# Designing a helical minibinder for a FliH/HrpE family protein

How does a small protein grip a surface that is part grease and part charge? Nonpolar side chains need partners of a fitting shape, while charged ones give up water only reluctantly. That is the problem at this site on a flagellar assembly protein FliH/type III secretion system HrpE domain-containing protein from Hyphomicrobiales.

Target sequence: MLKISTAAMLDTDVFPPDGLLKAESFQRLRSAEAIEVAARKKAAGYLRRARETARQIRKKARETGYAEGLLRFSQAVERLDAAQGDLQTRLEALLRQGLQGVLRRVPKEEWLTAILNDVAGELQAEPEIVVMTHPVNMRALAAAIASLKQRNPDLLPIRPESNPQMGRDECLVYAGLEVIDVSIPVVVEEMIAALKVVRPSGSNDEESAHDTEAEAEADLGR

Starting binder, 85 residues: RRRRRRRRRRRRRRRRERRRLLLRLLKIGHRYFKLLFGNGSLRNLFEQASGKNISPKDFRLFGELFEEFFKSLIKFFDAFRRSLN

Predicted complex (target, then binder):
Amino acid sequence: MLKISTAAMLDTDVFPPDGLLKAESFQRLRSAEAIEVAARKKAAGYLRRARETARQIRKKARETGYAEGLLRFSQAVERLDAAQGDLQTRLEALLRQGLQGVLRRVPKEEWLTAILNDVAGELQAEPEIVVMTHPVNMRALAAAIASLKQRNPDLLPIRPESNPQMGRDECLVYAGLEVIDVSIPVVVEEMIAALKVVRPSGSNDEESAHDTEAEAEADLGR
Amino acid sequence: RRRRRRRRRRRRRRRRERRRLLLRLLKIGHRYFKLLFGNGSLRNLFEQASGKNISPKDFRLFGELFEEFFKSLIKFFDAFRRSLN
Repeated sequence: MLKISTAAMLDTDVFPPDGLLKAESFQRLRSAEAIEVAARKKAAGYLRRARETARQIRKKARETGYAEGLLRFSQAVERLDAAQGDLQTRLEALLRQGLQGVLRRVPKEEWLTAILNDVAGELQAEPEIVVMTHPVNMRALAAAIASLKQRNPDLLPIRPESNPQMGRDECLVYAGLEVIDVSIPVVVEEMIAALKVVRPSGSNDEESAHDTEAEAEADLGR
Repeated sequence: RRRRRRRRRRRRRRRRERRRLLLRLLKIGHRYFKLLFGNGSLRNLFEQASGKNISPKDFRLFGELFEEFFKSLIKFFDAFRRSLN
């Protein structure tokens, strides 16, 4: 409150080293200015560490090769279709069809077993889990449930339900008040959406901020 | 307040659980992609998706790059999980 101009100078001086503000000129005001200098030094330290962390995250993202893999995939798509149009839309469509095509060819019992293993381990606090799917999947669902119960005899009840109005690729898990959608189209869209979030070159800062919003609706998270 | 804090904890836990599930499903998909690519079963899928016949050389290139796509997604979900813990 007393020295607003000093606080404004603190903001502009955070980037320079503290040595640029030697105390030689202001020895008489030393208690207030010493606190201000210490606060500036601490803030500069936090900024340096934050920048280093962000740089390391960006470096690791590049080193994982996900951007390179996307570039090679885009070049392959261009060779398959030289027609005009939005390349990104075509790349997404091929990724969607390829992922769906592969995942639809996973045997249903194995697919459902993987889902149930993961969901049951994390939702065991619920009194009952209901798994709803198309009637053609009911034999595979029953086998997946039996296999899971054989490994985990204390598992809470899982009730299979069929719904002929659902698509053959659809599956809903009801756990208390939550509905967990594990349908292949929904899973594929989430996988593709993850690639849009990690656009690496000109968007690293947006990627970081976007992840923060997606992760924590808790601006007060630890 | 306490209710907001408990709701935020539940949402964070569920997002972690969702990412673990997607990672597991990606790993299964990658395994079956390799099987289907190795036996040639994906050729019809790629030709249907592109609307064109695909040469054997382009099929191999496309399959290899699609495998790199699976690897990149797996790395993304695994690295994202680690950086938040």

All structures and outcomes here are computed, with predicted complexes judged at their interface, and none is measured. Every swap is in the binder. Each mutant is compared with the baseline, the best design so far, which changes only when a mutant beats it.

1. What does L25Y do to a first-helix leucine that rests against target W111 and V187? Prediction: the modelled interface deteriorates sharply, and no reliable binding arrangement emerges. Tyrosine's larger ring and polar hydroxyl probably suit this nonpolar spot poorly.

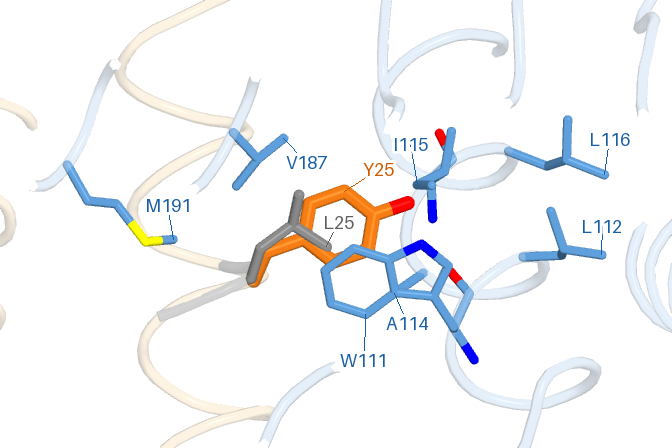
L25Y laid onto the baseline pose near target W111, I115 and V187, with the old side chain gray, the new one orange and target residues blue. These views use one predicted model apiece and draw its polar contacts as dashes; the discussion ignores those that don't recur across predictions.

2. How does R14L fare, replacing an arginine that forms a salt bridge with target E178? Prediction: binding is essentially unchanged. Leucine still touches E178 but cannot pair with its charge. The binder shifts, and its K52 and D58 lose their links to target L80 and R79, apparently at little cost.

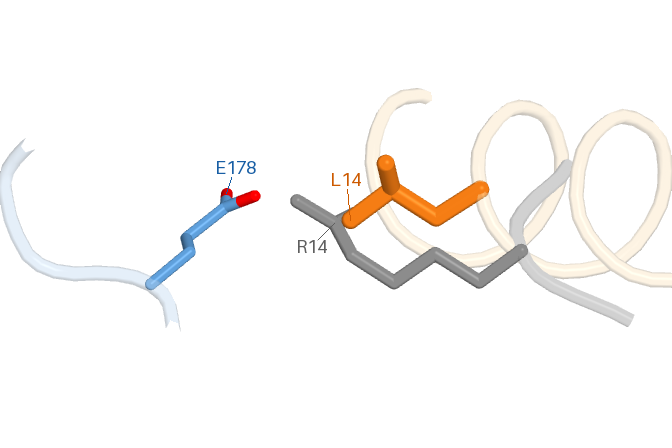
R14L beside target E178.

3. Does L61I matter, at a third-helix position that only grazes target R79? Prediction: computed binding holds steady. Isoleucine finds no lasting partner, and binder D58 loses its salt bridge as the pose moves. This looks like a peripheral position.

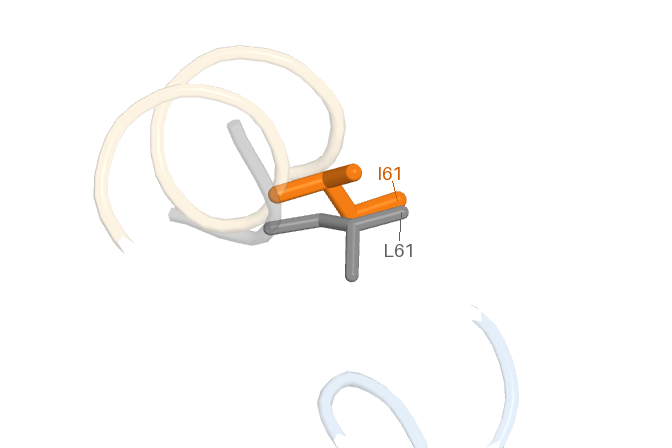
L61I, with the old binder laid onto the new pose and no target residue close enough to draw.

4. What comes of R19A + L26V + G29P? Binder R19 has no regular partner, L26 meets target M191, and G29 brushes target V102 and L103. Prediction: binding stays about level. Valine keeps M191, and proline settles against target L99 and L103. Other contacts come and go as the binder shifts. Proline usually strains a helix, so its new packing may offset a cost, though the swaps cannot be separated here.

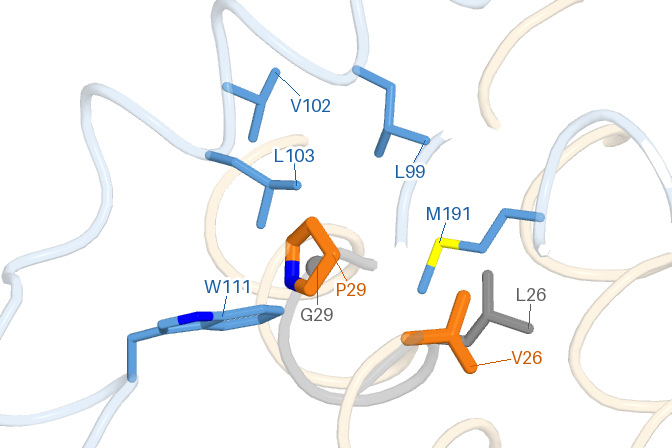
G29P and L26V, with the old binder laid onto the new pose, near target L99, L103 and M191.

5. What happens with R13A, where the arginine just reaches target E122? Prediction: the modelled interface is much the same. Alanine makes no stable contact, suggesting that this glancing encounter between opposite charges contributes little.

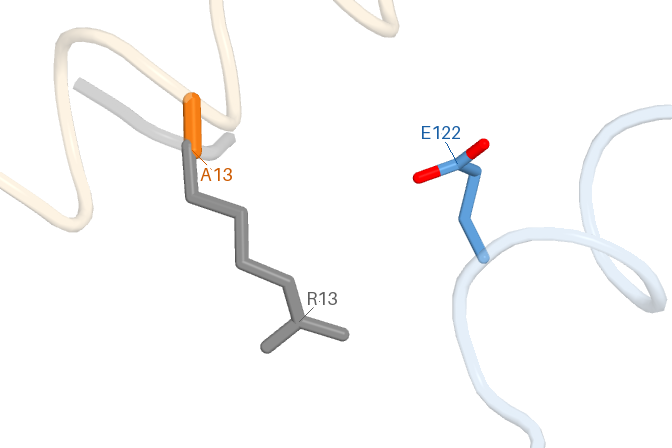
R13A beside target E122.

6. How does F76Y affect a ring that lies against target A194 and V198? Prediction: there is no real change in binding. Tyrosine keeps A194 but leaves V198. In the shifted pose, binder R20 gains a salt bridge to target D118 and binder A49 reaches target L94, while binder K52 and D58 lose their partners. The extra hydroxyl seems tolerated.

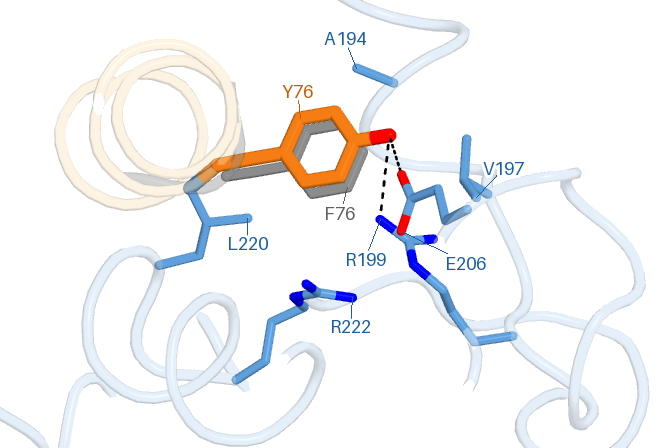
F76Y, with the old binder laid onto the new pose, near target A194, V197 and R199.

7. What about L25N + D58A + F66H? Binder L25 contacts target W111 and V187, D58 pairs with target R79, and F66 covers target L95 and G98. Prediction: computed binding falls steeply, leaving no trustworthy pose. Making two nonpolar contacts more polar is a plausible cause. That would fit the tyrosine result at position 25, but no single swap can be blamed.

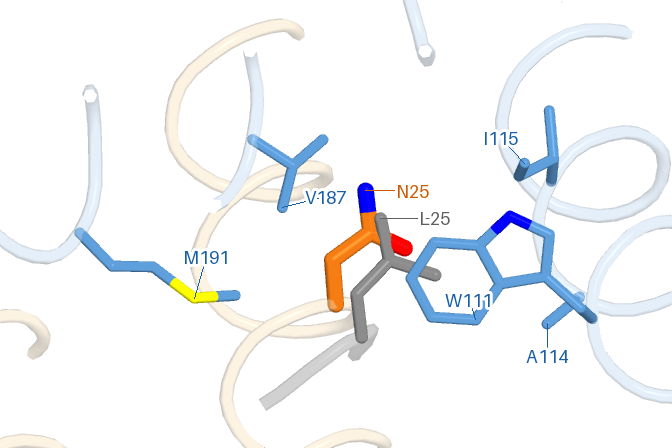
L25N laid onto the baseline pose among target W111, I115 and V187.

8. What does D58N do by neutralizing the partner of target R79? Prediction: binding is about the same. Asparagine holds no consistent contact, and the shift also separates binder K52 from target L80 and binder F62 from target A76. The salt bridge appears dispensable.

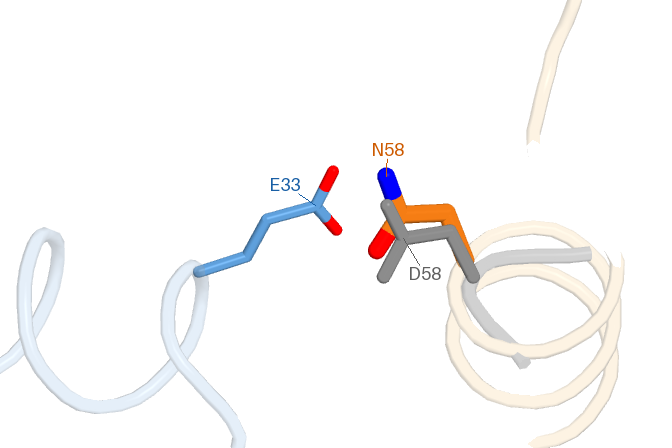
D58N, with the old binder laid onto the new pose, near target E33.

9. How does E17R + F62Y + S83I turn out? Binder E17 sits against the like-charged target E122, F62 touches target F73, A76 and L80, and S83 has no regular contact. Prediction: the modelled interface improves, and this mutant becomes the baseline. R17 stays against E122 and forms a salt bridge with target E178. Y62 meets target L80 and L94, while I83 remains unengaged and the D58 salt bridge goes. Trading repulsion for attraction is an appealing explanation, but the three swaps share the credit.

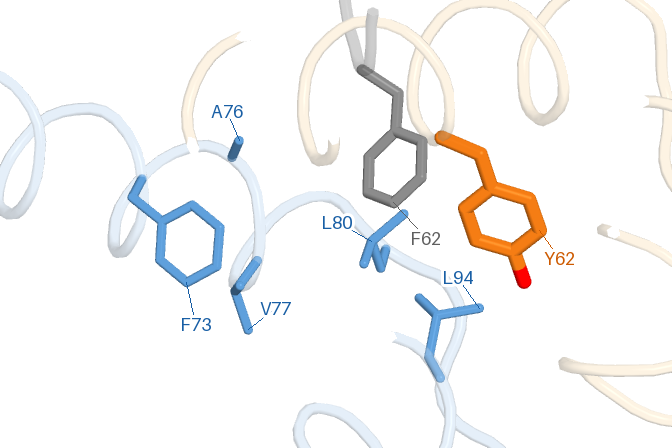
F62Y among target F73, A76, L80 and L94.

10. What follows from E68D, which shortens an acid that skims target R72 and F73? Prediction: computed binding hardly moves. Aspartate loses those faint contacts, and binder F66 picks up target L99 in an adjusted pose. The longer reach of glutamate seems unimportant.

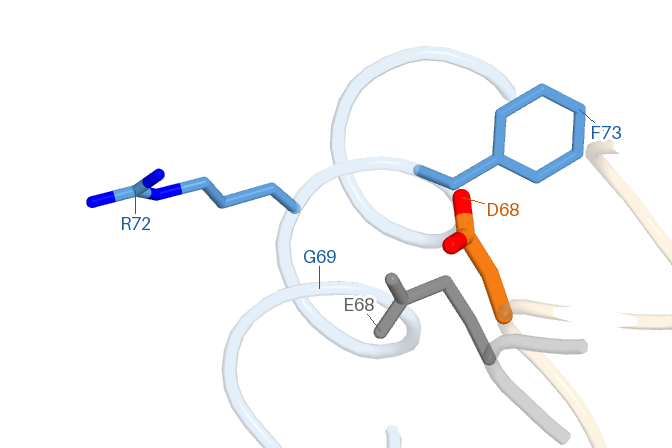
E68D near target G69, R72 and F73.

11. What is the effect of F69A, removing a ring that presses against target L95, L99 and L195? Prediction: the swap is predicted to improve binding, and it joins the baseline. Alanine only brushes L95 and L195, and binder Y62 leaves target L80 as the pose shifts. Those losses do not explain the gain. Perhaps the smaller side chain lets the third helix seat more comfortably.

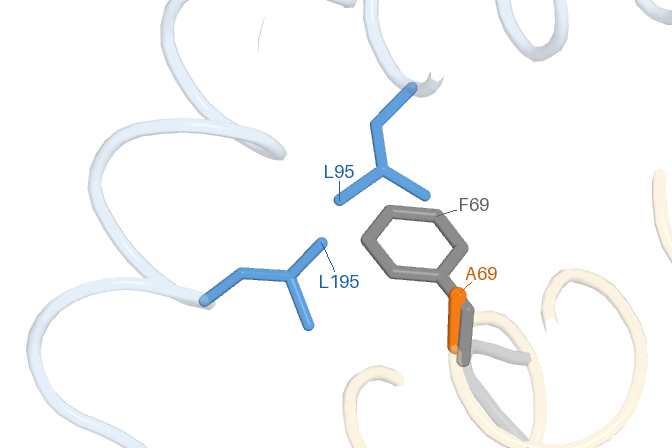
F69A, with the old binder laid onto the new pose, beside target L95 and L195.

12. How does F80Q play out, where the ring contacts target A216? Prediction: binding is effectively unchanged. Glutamine has no lasting partner, while binder F76 gains target V197. The contact with A216, near the end of the target chain, is probably minor.

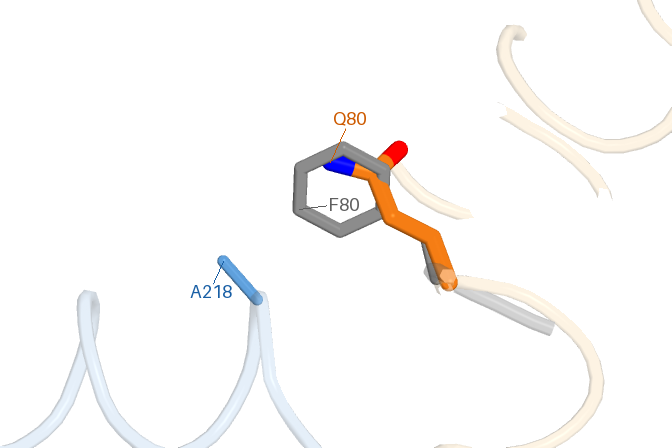
F80Q, with the old binder laid onto the new pose, near target A218.

13. Does R3L register, at an arginine with no regular target contact? Prediction: the modelled interface is no better or worse. Leucine is equally unengaged, though the pose moves and binder F76 reaches target V197. This position seems to lie outside the interface.

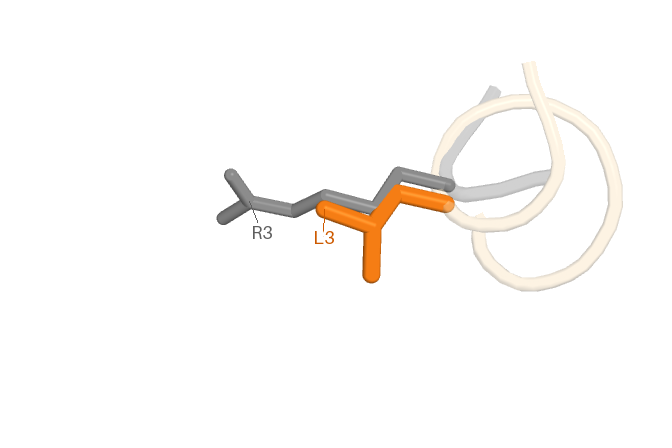
R3L, with the old binder laid onto the new pose and no target residue within drawing range.

14. What results from L42F + Q48R + E68D? Binder L42 rests on target V102, Q48 grazes target Q97, and E68 now has no steady partner. Prediction: computed binding goes down. F42 keeps V102 and D68 stays free, but R48 lands near the like-charged target R105. New packing elsewhere, including binder F46 against target L94, does not make up the difference. E68D was neutral on an earlier baseline, so suspicion falls on charge repulsion or the bulkier ring.

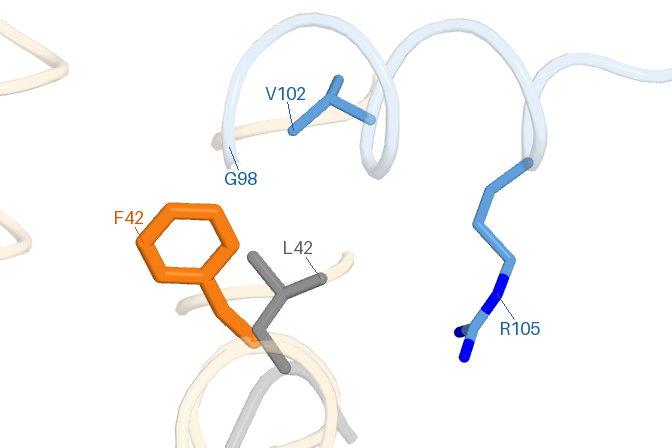
L42F near target G98, V102 and R105.

15. Where does R31A + F33D + L73N lead? Binder R31 pairs with target E110, F33 contacts target V102, and L73 lies against target M191 and L195. Prediction: binding is greatly reduced, and no dependable pose is found. The mutant removes a charge partner and offers polar groups to two greasy patches. Burying those groups is likely costly, though each swap's share is unknown.

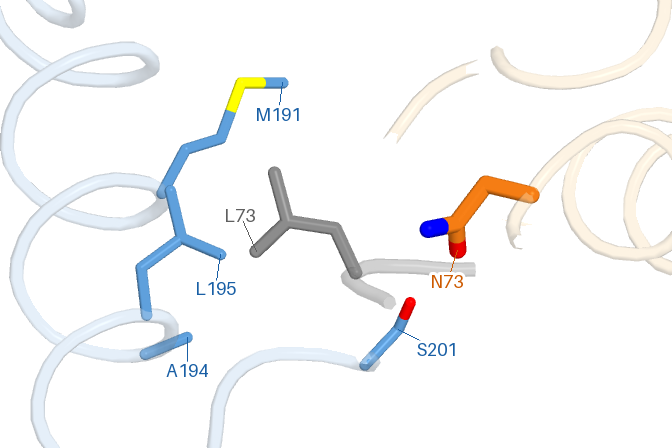
L73N laid onto the baseline pose near target M191, A194 and L195.

16. What does L21Y + L45A + A79V bring? Binder L21 touches target I115 and D118, L45 covers target G98 and G101, and A79 has no regular partner. Prediction: the mutant is predicted to impair binding severely. Yet Y21 makes extensive contacts, including hydrogen bonds to target W111 and the backbone of target V182. A45 merely skims target R105, and V79 stays unengaged. Binder R24 loses its salt bridge to target D118, and binder L25 trades target V187 for L103. Tyrosine may displace the first helix, or alanine may leave a gap over the glycines. Either way, new contacts need not mean a better fit.

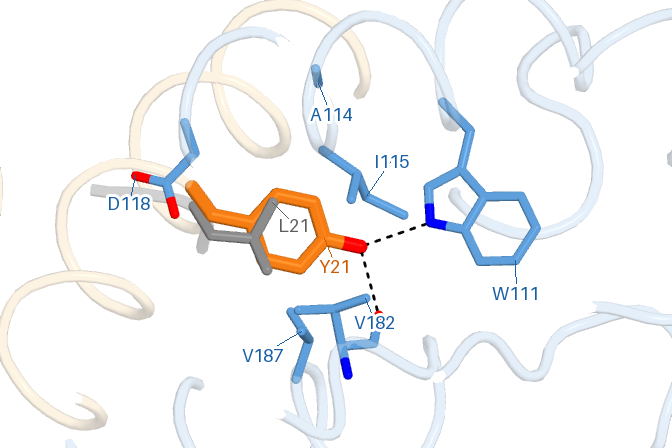
L21Y, with the old binder laid onto the new pose, among target W111, I115, D118 and V182.

17. What does L26V do alone, trimming the leucine that meets target M191? Prediction: computed binding stays where it was. Valine preserves the contact in a shifted pose, as it did in mutant 4. Either nonpolar side chain seems adequate.

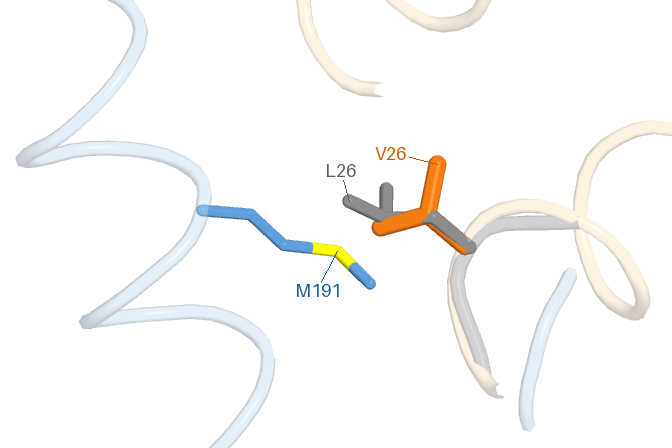
L26V, with the old binder laid onto the new pose, beside target M191.

18. How does R3L + L65V + F76Y compare? Binder R3 is unengaged, L65 nestles against target L91, L94 and L95, and F76 touches target A194. Prediction: the modelled interface is about as good as before. L3 stays free, V65 only grazes target F73, L91 and L95, and Y76 contacts target A194 and V198. Looser packing at position 65 is either cheap or offset by the other swaps.

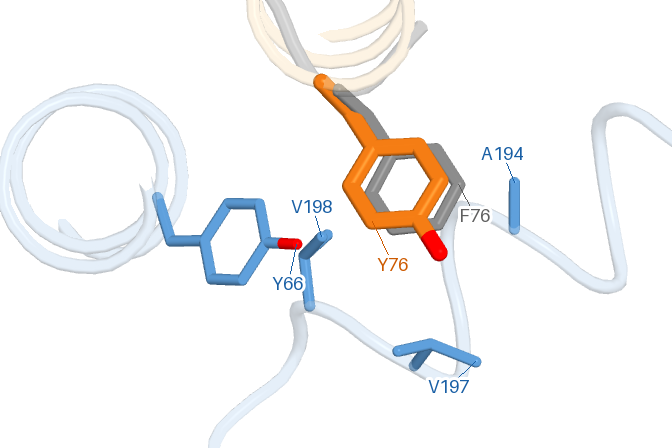
F76Y, with the old binder laid onto the new pose, near target A194, V197 and V198.

The best design is mutant 11, carrying E17R + F62Y + F69A + S83I. Its predicted binding is improved over the start, and its interface is modelled with confidence.

Final sequence: RRRRRRRRRRRRRRRRRRRRLLLRLLKIGHRYFKLLFGNGSLRNLFEQASGKNISPKDFRLYGELFEEAFKSLIKFFDAFRRILN

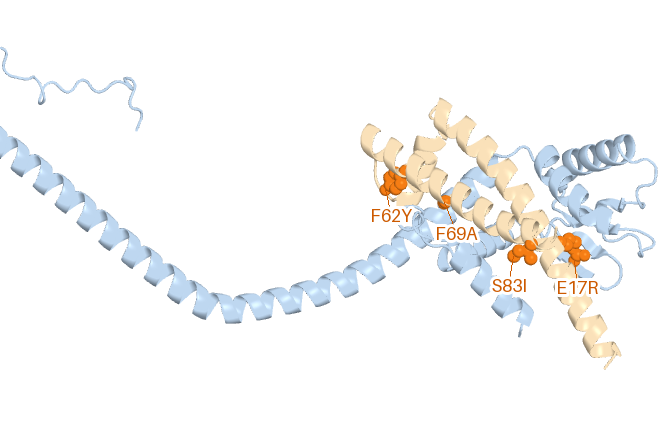
The whole final complex, with the target pale blue, the binder pale orange and the side chains that differ from the start as orange spheres.

What does this target want? The predictions favor a nonpolar core bordered by complementary charge. The clearest case is binder position 25, where leucine fits against target W111, I115 and V187. They also favor retaining binder L21 against target I115, F33 and L42 against V102, L45 over G98 and G101, F66 against L95, and L73 against M191 and L195, although these were changed only in combinations.

Around that core, the favored design sets binder arginines against target acids: R14 and R17 with E178, R18 with E190, R20 with E122, R24 with D118, and R31 with E110. Not every pair is essential, since R14 can be replaced with little predicted effect. Position 69 does better with alanine than phenylalanine, and positions 26 and 76 accept similar nonpolar or aromatic side chains.

The predictions argue against tyrosine at position 25. More tentatively, they discourage polar groups in the core, added bulk at 21, trimming at 45, and positive charge near target R105.